A binder for this site on ribose 5-phosphate isomerase B from Clostridia has a mixed surface to satisfy. Small nonpolar side chains and loop backbone lie among acidic and basic groups, so covering the greasy patches also means accommodating the charges beside them.

The target sequence: MKIGFGNDHAARGEIRAELMEHLKSRGHEVVDFGYAGEGAADYPVYARKVAHAVLSGEVECGILVCGTGIGMSIAANKVHGIRCAVCPDAYSAEKAREHNNANMIAIGARVVGPESLKVIMDSYLGATYNPKYDHRIAQIAEIEQAGE

The starting design, a 94-residue minibinder: GRRRLSREELLRRLLRLARQNAPVLREARERGIEILARRVERGFREIYGYSLESIASEFERFSAEDLADIFPGASKAEVRRFARQLAESVRSLR

This is the structural model for those sequences.
């Protein structure tokens, strides 16, 4: 798959490089939206960049890595058309795609170790959405369109 | 500045966006078309600066094979009708 990758300072340096290299080793194409610098990062900036890449079709899905996954998921979900799931484990990651058709996930580098991050990513990317849930995805889209 | 996409890459990206909206398109066709047209405007016009007409013309290039995973079992005539409806919806945005 073509994947948009975004992170904050909690996953900078060797962690982000290791995760992106893992995705490439699994046959995925990775587009790196950062953060590649030092020091603190404004995580909503990077969540937004990946969300826009998903909406423009530049990438097929997005993976966000921060301390807990929560903040980047909240920010990404403010972008219309995004369904970003926080995935603390492989089962949640699989169901995020299968049941909820998440087009982005967010995972916590301070919640799980690097090997678990890789399993979570693989579980999401290997899952297939089940169309029997179409009516619920449509309901989510209607909430979004209503501007509530 | 933003790089212009090849026609093949533009078509590929538009298909990806349609697939992301597939649940809504299958559940409620006309409403799904409206939502997809708005997302196309945001994803391509606002971000890449493509004209709505150029985007609409690419939707008219969609084939039955291109849309088979969105509308399994749809006839070629049904797929062409969908592509035309989507193109018309995009052209009508202001």
């Amino acid at each position: 798959m073509k994947i948009g990758f975004g992170n904050d300072h909690a996953a900078r340096g060797e962690i982000r490089a290791e995760l992106m290299e893992h995705l490439k080793s699994r046959g995925h194409e990775v587009v790196d939206f950062g953060y590649a610098g030092e020091g603190a990062a404004d995580y909503p900036v990077y969540a937004r960049k990946v969300a826009h890449a998903v909406l423009s079709g530049e990438v097929e899905c997005g993976i966000l890595v921060c301390g807990t996954g929560i903040g980047m998921s909240i920010a990404a979900n403010k972008v219309h058309g995004i369904r970003c799931a926080v995935c603390p484990d492989a089962y949640s990651a699989e169901k995020a795609r299968e049941h909820n058709n998440a087009n982005m996930i967010a995972i916590g580098a301070r919640v799980v170790g690097p090997e678990s991050l890789k399993v979570i990513m693989d579980s999401y990317l290997g899952a297939t959405y089940n169309p029997k849930y179409d009516h619920r995805i449509a309901q989510i889209a209607e909430i979004e369109q209503a501007g509530e | 500045g933003r790089r212009r996409l090849s026609r093949e890459e533009l078509l590929r990206r538009l298909l990806r966006l349609a697939r992301q909206n597939a649940p809504v398109l299958r559940e409620a066709r006309e409403r799904g078309i409206e939502i997809l047209a708005r997302r196309v405007e945001r994803g391509f016009r606002e971000i890449y600066g493509y004209s709505l007409e150029s985007i609409a013309s690419e939707f008219e290039r969609f084939s039955a094979e291109d849309l088979a995973d969105i509308f399994p079992g749809a006839s070629k005539a049904e797929v062409r009708r969908f592509a035309r409806q989507l193109a018309e919806s995009v052209r009508s945005l202001r």

Every structure and outcome here is predicted, and none draws on a binding measurement.

The binder's first helix runs from the target's Gly57 loop to the helix bearing target Asp134 and Ala138. Its second helix reaches target Glu142, Gln145 and Ser56. Each trial modifies the running best, initially the starting design. Replacements come in pairs, so their individual effects are usually uncertain.

## Trial 1: positions 42 and 48

With p.Arg42Tyr and p.Tyr48Ser in the second helix, computed binding is essentially unchanged. Tyr42 rests against target His52 and Leu55, which arginine only grazed, while Ser48 gives up the tyrosine's hydrogen bond and packing with target Ser56. Gain and loss may cancel, and the starting design stays.

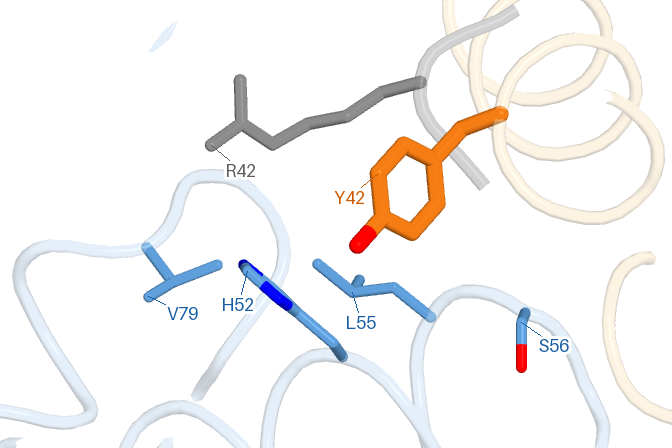
The p.Arg42Tyr replacement near target His52, Leu55 and Ser56, with the old side chain gray, the new one orange and target residues blue. These views use one predicted model apiece and draw its polar contacts as dashes; the description keeps to bonds found in a majority of the models.

## Trial 2: positions 35 and 44

The second-helix pair p.Ile35Phe and p.Phe44Tyr is computed to be strongly unfavorable. Ile35 lay against target Gln145 and Phe44 against target Ser56, but the variant has no reliable placement. Both side chains grow, so crowding is one possible cause.

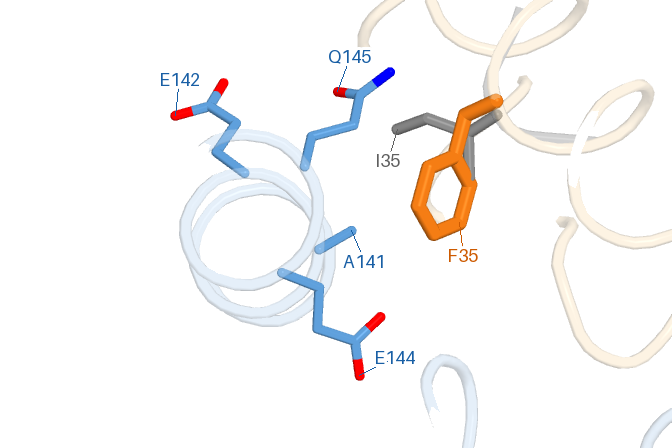
The p.Ile35Phe replacement with target Ala141, Glu142, Glu144 and Gln145.

## Trial 3: positions 43 and 47

Computed binding goes up with p.Gly43Val and p.Ile47Glu, both in the second helix. Val43 covers target Ser56, which glycine scarcely reached, while Glu47 drops isoleucine's contact with target His52. Elsewhere, binder Leu17 gains Ser56 as Phe44 loses it, and binder Arg39 trades a salt bridge with target Glu144 for packing on Leu55. A better fit around Leu55 and Ser56 may explain the gain. This becomes the running best.

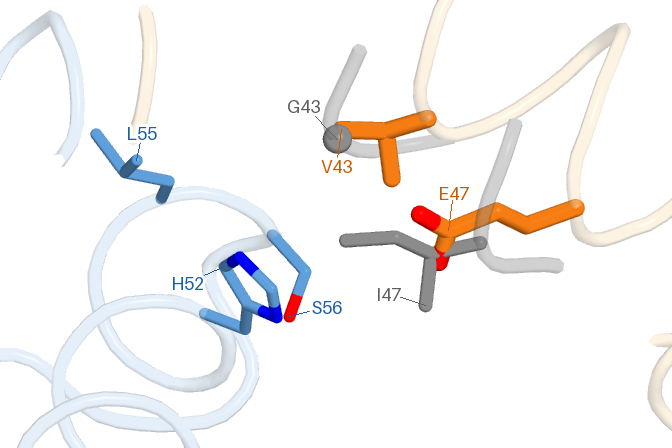
The p.Gly43Val and p.Ile47Glu replacements beside target His52, Leu55 and Ser56.

## Trial 4: positions 24 and 31

Combining p.Val24Ser in the first helix with p.Arg31Ile in the second makes the modelled interaction much weaker. No dependable complex emerges. Serine offers less nonpolar surface than valine to target Ala138, and isoleucine cannot keep arginine's salt bridge with target Glu142. Either loss could matter.

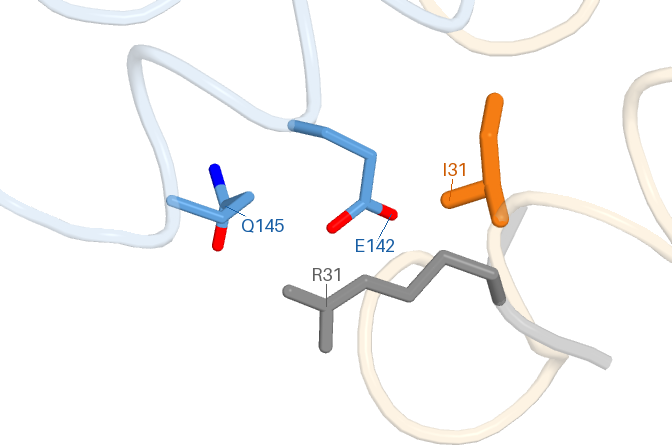
The p.Arg31Ile replacement, laid onto the earlier design's pose, near target Glu142 and Gln145.

## Trial 5: positions 20 and 39

The calculation disfavors p.Gln20Arg with p.Arg39Phe, one in each helix. Arg20 keeps glutamine's packing and hydrogen bond to the backbone of target Val54, and also reaches Asn103. Phe39 leaves target Leu55 for His80 and Gly81. Uncovering Leu55 might be the cost, or perhaps placing a positive charge near target Arg83.

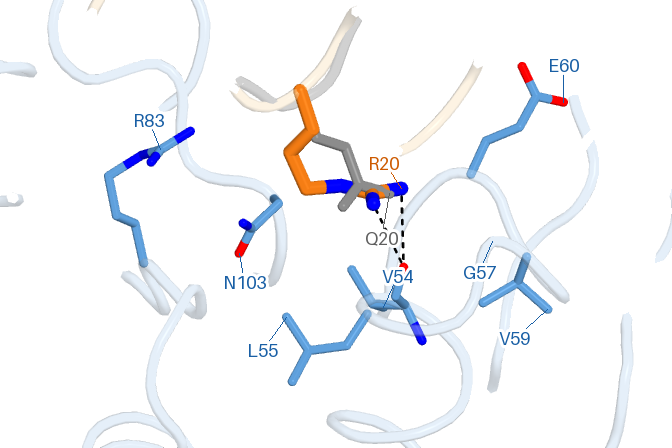
The p.Gln20Arg replacement among target Val54, Glu60, Arg83 and Asn103.

## Trial 6: positions 23 and 27

In the first helix, p.Pro23Lys and p.Glu27Tyr send computed binding sharply down. Pro23 nestled against target Tyr129, Asp134 and Ile137, while Glu27 touched Asp134, His135 and Ala138 and hydrogen-bonded to His135. The variant's docking is uncertain, possibly because larger side chains do not fit here.

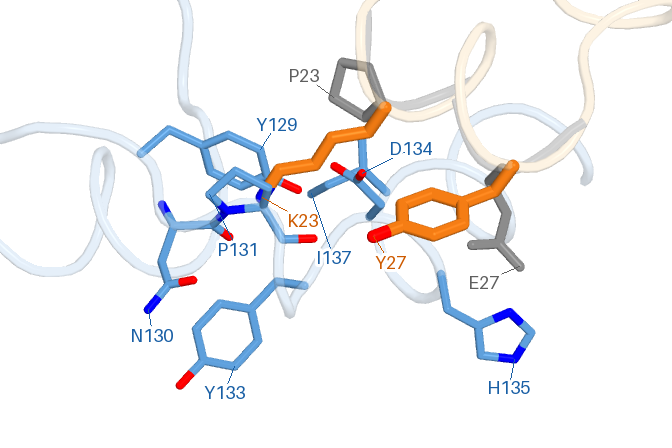
The p.Pro23Lys and p.Glu27Tyr replacements, laid onto the earlier design's pose, near target Tyr129, Asp134, His135 and Ile137.

## Trial 7: positions 23 and 38

Next come p.Pro23Trp and p.Arg38His, which are heavily disfavored by the calculation. Again no convincing arrangement is found. Arg38, in the second helix, only brushed target Gln145, so the likelier trouble is a bulky indole in proline's place beside target Tyr129 and Ile137.

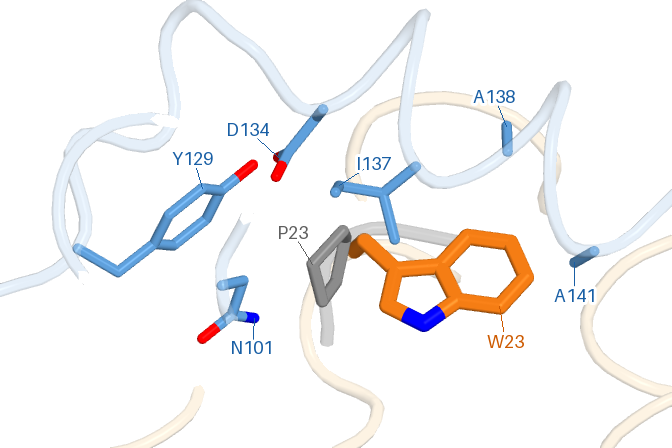
The p.Pro23Trp replacement with target Tyr129, Asp134, Ile137 and Ala138.

## Trial 8: positions 16 and 26

The modelled interaction gets far weaker with first-helix p.Arg16Lys and p.Arg26Glu, and the binder's position becomes unclear. Arg16 hydrogen-bonded to the backbone of target Gly57 and touched Glu60, close to the like charge of Lys2. Lysine retains that charge. Glu26, however, turns a salt bridge with target Asp134 into a probable repulsion, making it the stronger suspect.

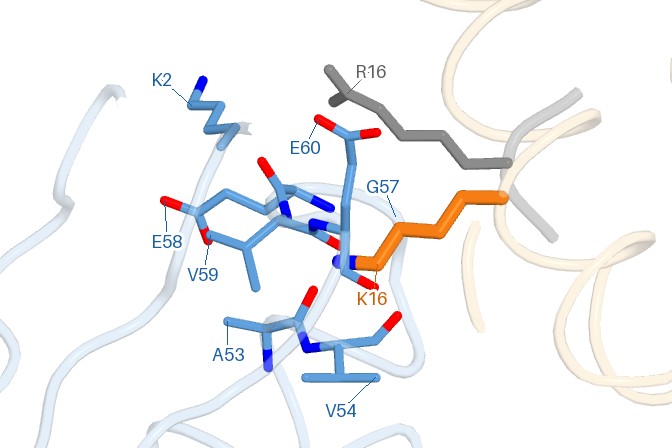
The p.Arg16Lys replacement, laid onto the earlier design's pose, near target Lys2, Gly57 and Glu60.

## Trial 9: positions 16 and 27

Together, p.Arg16Val and p.Glu27His in the first helix are computed to be favorable. Val16 still lies against target Gly57 and Glu60. Binder Arg12 takes over hydrogen bonding to that loop, reaching the Gly57 and Glu58 backbone, though it also inherits the closeness to target Lys2. His27 loses the hydrogen bond to target His135 but keeps glutamate's packing, and removing an acid beside target Asp134 may help. Both replacements join the running best.

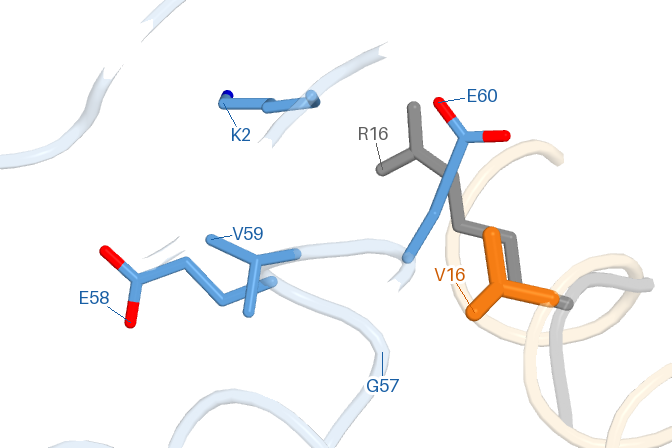
The p.Arg16Val replacement beside target Lys2, Gly57, Glu58 and Glu60.

## Trial 10: positions 17 and 23

Computed binding holds roughly level under p.Leu17Ile and p.Pro23Ser. In this first-helix pair, Ile17 keeps only Ser56 from leucine's contacts with target Leu55, Ser56 and Gly57. Ser23 stays against target Asp134 and Ile137 and hydrogen-bonds to Tyr129 and Asp134, while binder Arg26 and His27 lose packing on Asp134. A small polar residue seems tolerable at 23, but neither replacement is kept.

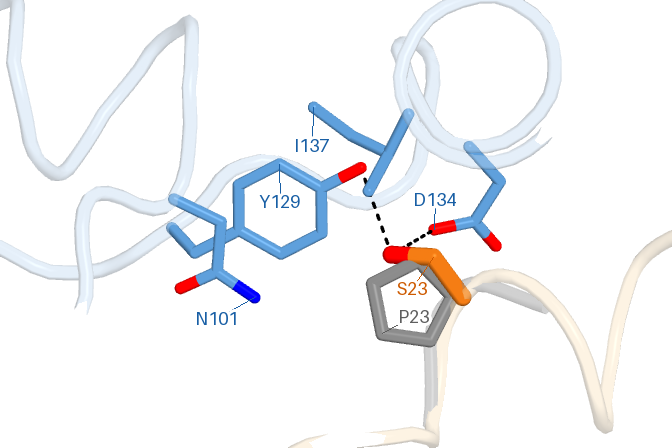
The p.Pro23Ser replacement with target Tyr129, Asp134 and Ile137.

## Trial 11: positions 13 and 20

Two first-helix lysines, p.Arg13Lys and p.Gln20Lys, are computed to be very unfavorable. Arg13 lay along target Gly57 and Glu58, and Gln20 hydrogen-bonded to the backbone of target Val54. The variant finds no trustworthy fit. Lysine lacks arginine's flat guanidinium at 13 and adds charge at 20, and either might be responsible.

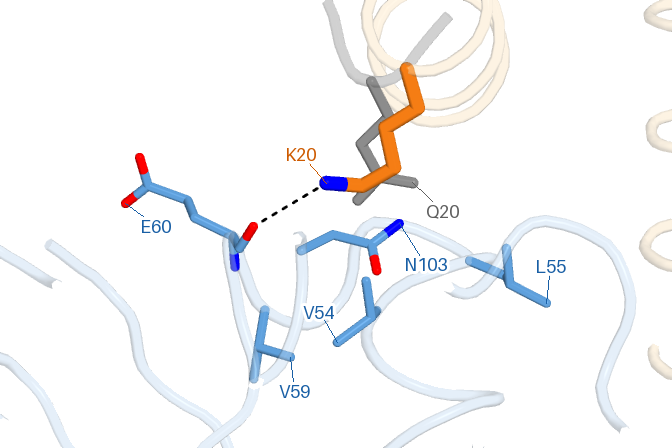
The p.Gln20Lys replacement near target Val54, Glu60 and Asn103.

## Trial 12: positions 13 and 35

With p.Arg13Gln in the first helix and p.Ile35Leu in the second, computed binding falls steeply. Yet Gln13 still meets target Gly57 and Glu58, Leu35 still meets target Gln145, and binder Arg31 now touches Gln145 too. The contacts do not explain the drop, though lost attraction to Glu58 could contribute.

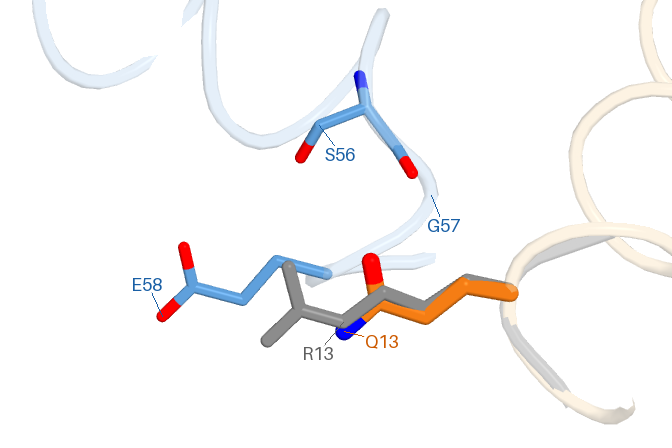
The p.Arg13Gln replacement beside target Ser56, Gly57 and Glu58.

## Trial 13: positions 26 and 31

The calculation strongly disfavors p.Arg26Val with p.Arg31Glu. These arginines, one on each helix, formed salt bridges with target Asp134 and Glu142. Both bridges become impossible and Glu31 would face another acid, which plausibly explains why the model cannot settle on a complex.

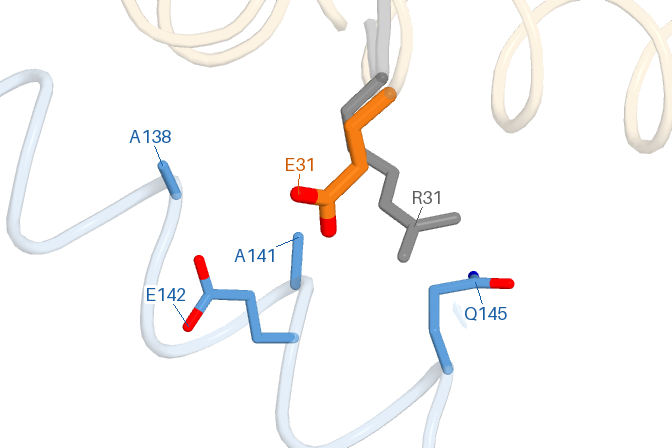
The p.Arg31Glu replacement near target Ala138, Glu142 and Gln145.

## Trial 14: positions 17 and 23

Pairing p.Leu17His with p.Pro23Lys in the first helix greatly weakens the modelled interaction, leaving the docking unresolved. Histidine is more polar than the leucine that covered target Leu55 through Gly57. Lys23 also featured in the steep loss of trial 6, which casts suspicion on it without clearing His17.

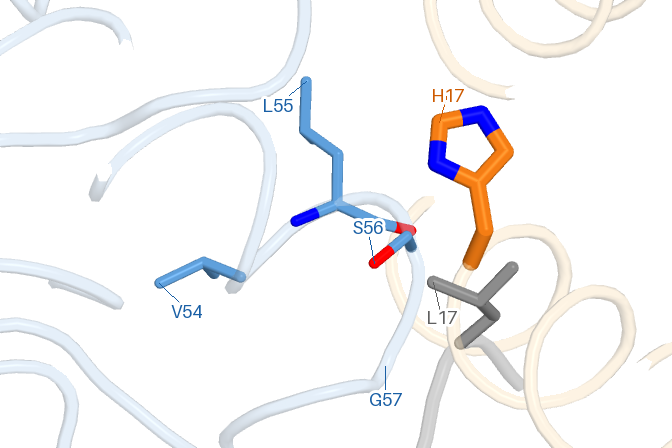
The p.Leu17His replacement with target Val54, Leu55, Ser56 and Gly57.

## Trial 15: positions 17 and 20

The modelled interaction gets stronger with p.Leu17Ile and p.Gln20Asn in the first helix. Ile17 again narrows leucine's contacts to target Ser56. Asn20 gives up glutamine's contacts with target Val54, and its own backbone hydrogen-bonds to target Arg83. Since Ile17 brought no net gain alongside Ser23, the shorter amide may be what helps, although it is never tested alone. Both are carried forward.

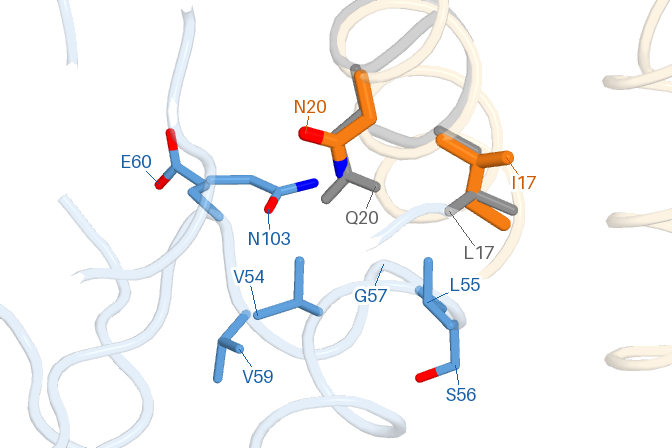
The p.Gln20Asn and p.Leu17Ile replacements near target Val54, Ser56, Glu60 and Asn103.

## Trial 16: positions 16 and 39

Introducing p.Val16Arg and p.Arg39Ile leaves computed binding about where it was. In the first helix, Arg16 takes over from Arg12 both the hydrogen bonds to the target's Gly57 and Glu58 backbone and the closeness to Lys2, so the two look interchangeable. In the second, Ile39 retains target Leu55 but loses a hydrogen bond to the His80 backbone. New bonds from binder Asn20 to target Asn103 and from binder Arg38 to target Gln145 may compensate. The running best stands.

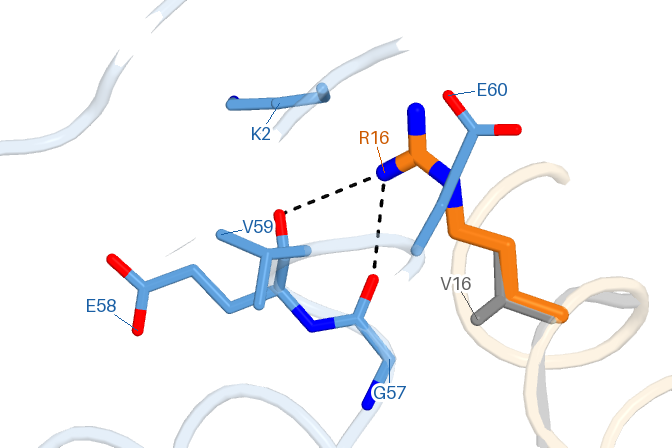
The p.Val16Arg replacement beside target Lys2, Gly57, Glu58 and Glu60.

## Trial 17: positions 23 and 31

For p.Pro23Thr and p.Arg31Asn, one in each helix, computed binding goes far down. Thr23 hydrogen-bonds to target Asp134 and touches Ile137 and Ala138, but leaves Tyr129. Asn31 loses the salt bridge with target Glu142 and finds no lasting partner. Binder Asn20 also loses target Arg83, and Val24 loses target Ala138, suggesting a wider loosening.

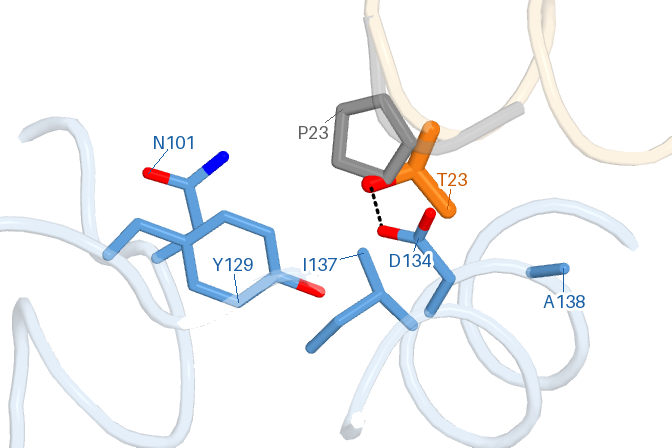
The p.Pro23Thr replacement with target Tyr129, Asp134, Ile137 and Ala138.

## The overall design

The best design comes from trial 15 and carries p.Arg16Val, p.Leu17Ile, p.Gln20Asn, p.Glu27His, p.Gly43Val and p.Ile47Glu. Its interface is modelled with confidence, and its predicted binding is far stronger than the starting design's.

Its sequence: GRRRLSREELLRRLLVIARNNAPVLRHARERGIEILARRVERVFREEYGYSLESIASEFERFSAEDLADIFPGASKAEVRRFARQLAESVRSLR

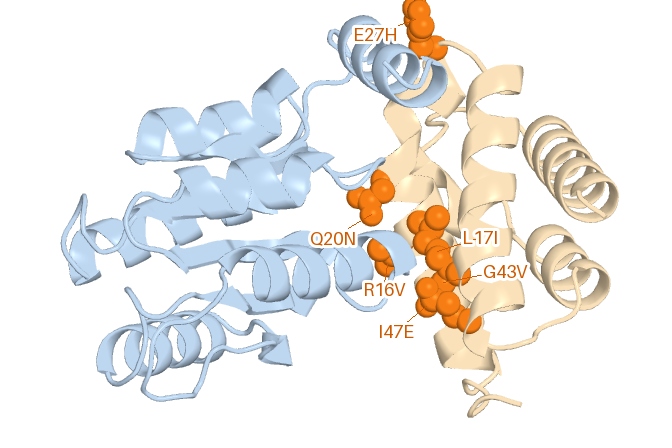
The final complex, with the target pale blue, the binder pale orange and side chains that differ from the start as orange spheres.

## What this target wants

The predictions favor arginines at binder positions 26 and 31, paired with target Asp134 and Glu142. Every variant lacking either fares much worse, although each carries a second replacement. Between them, the favored residues are compact: proline or perhaps serine at 23 against target Tyr129 and Ile137, valine at 24 against Ala138, and histidine at 27 beside His135.

Around the target's Gly57 loop, the calculations favor Arg13, plus an arginine at 12 or 16 bonding to the backbone. They also favor aliphatic side chains at 17 and 43 against target Ser56, and a short, neutral amide at 20. Position 39 can apparently be arginine or isoleucine, both reaching target Leu55, while isoleucine remains the safest choice at 35 against target Gln145.

With the caution that paired replacements demand, the predictions argue against acids at 26 or 31, long or bulky side chains at 23, and positive charge at 20.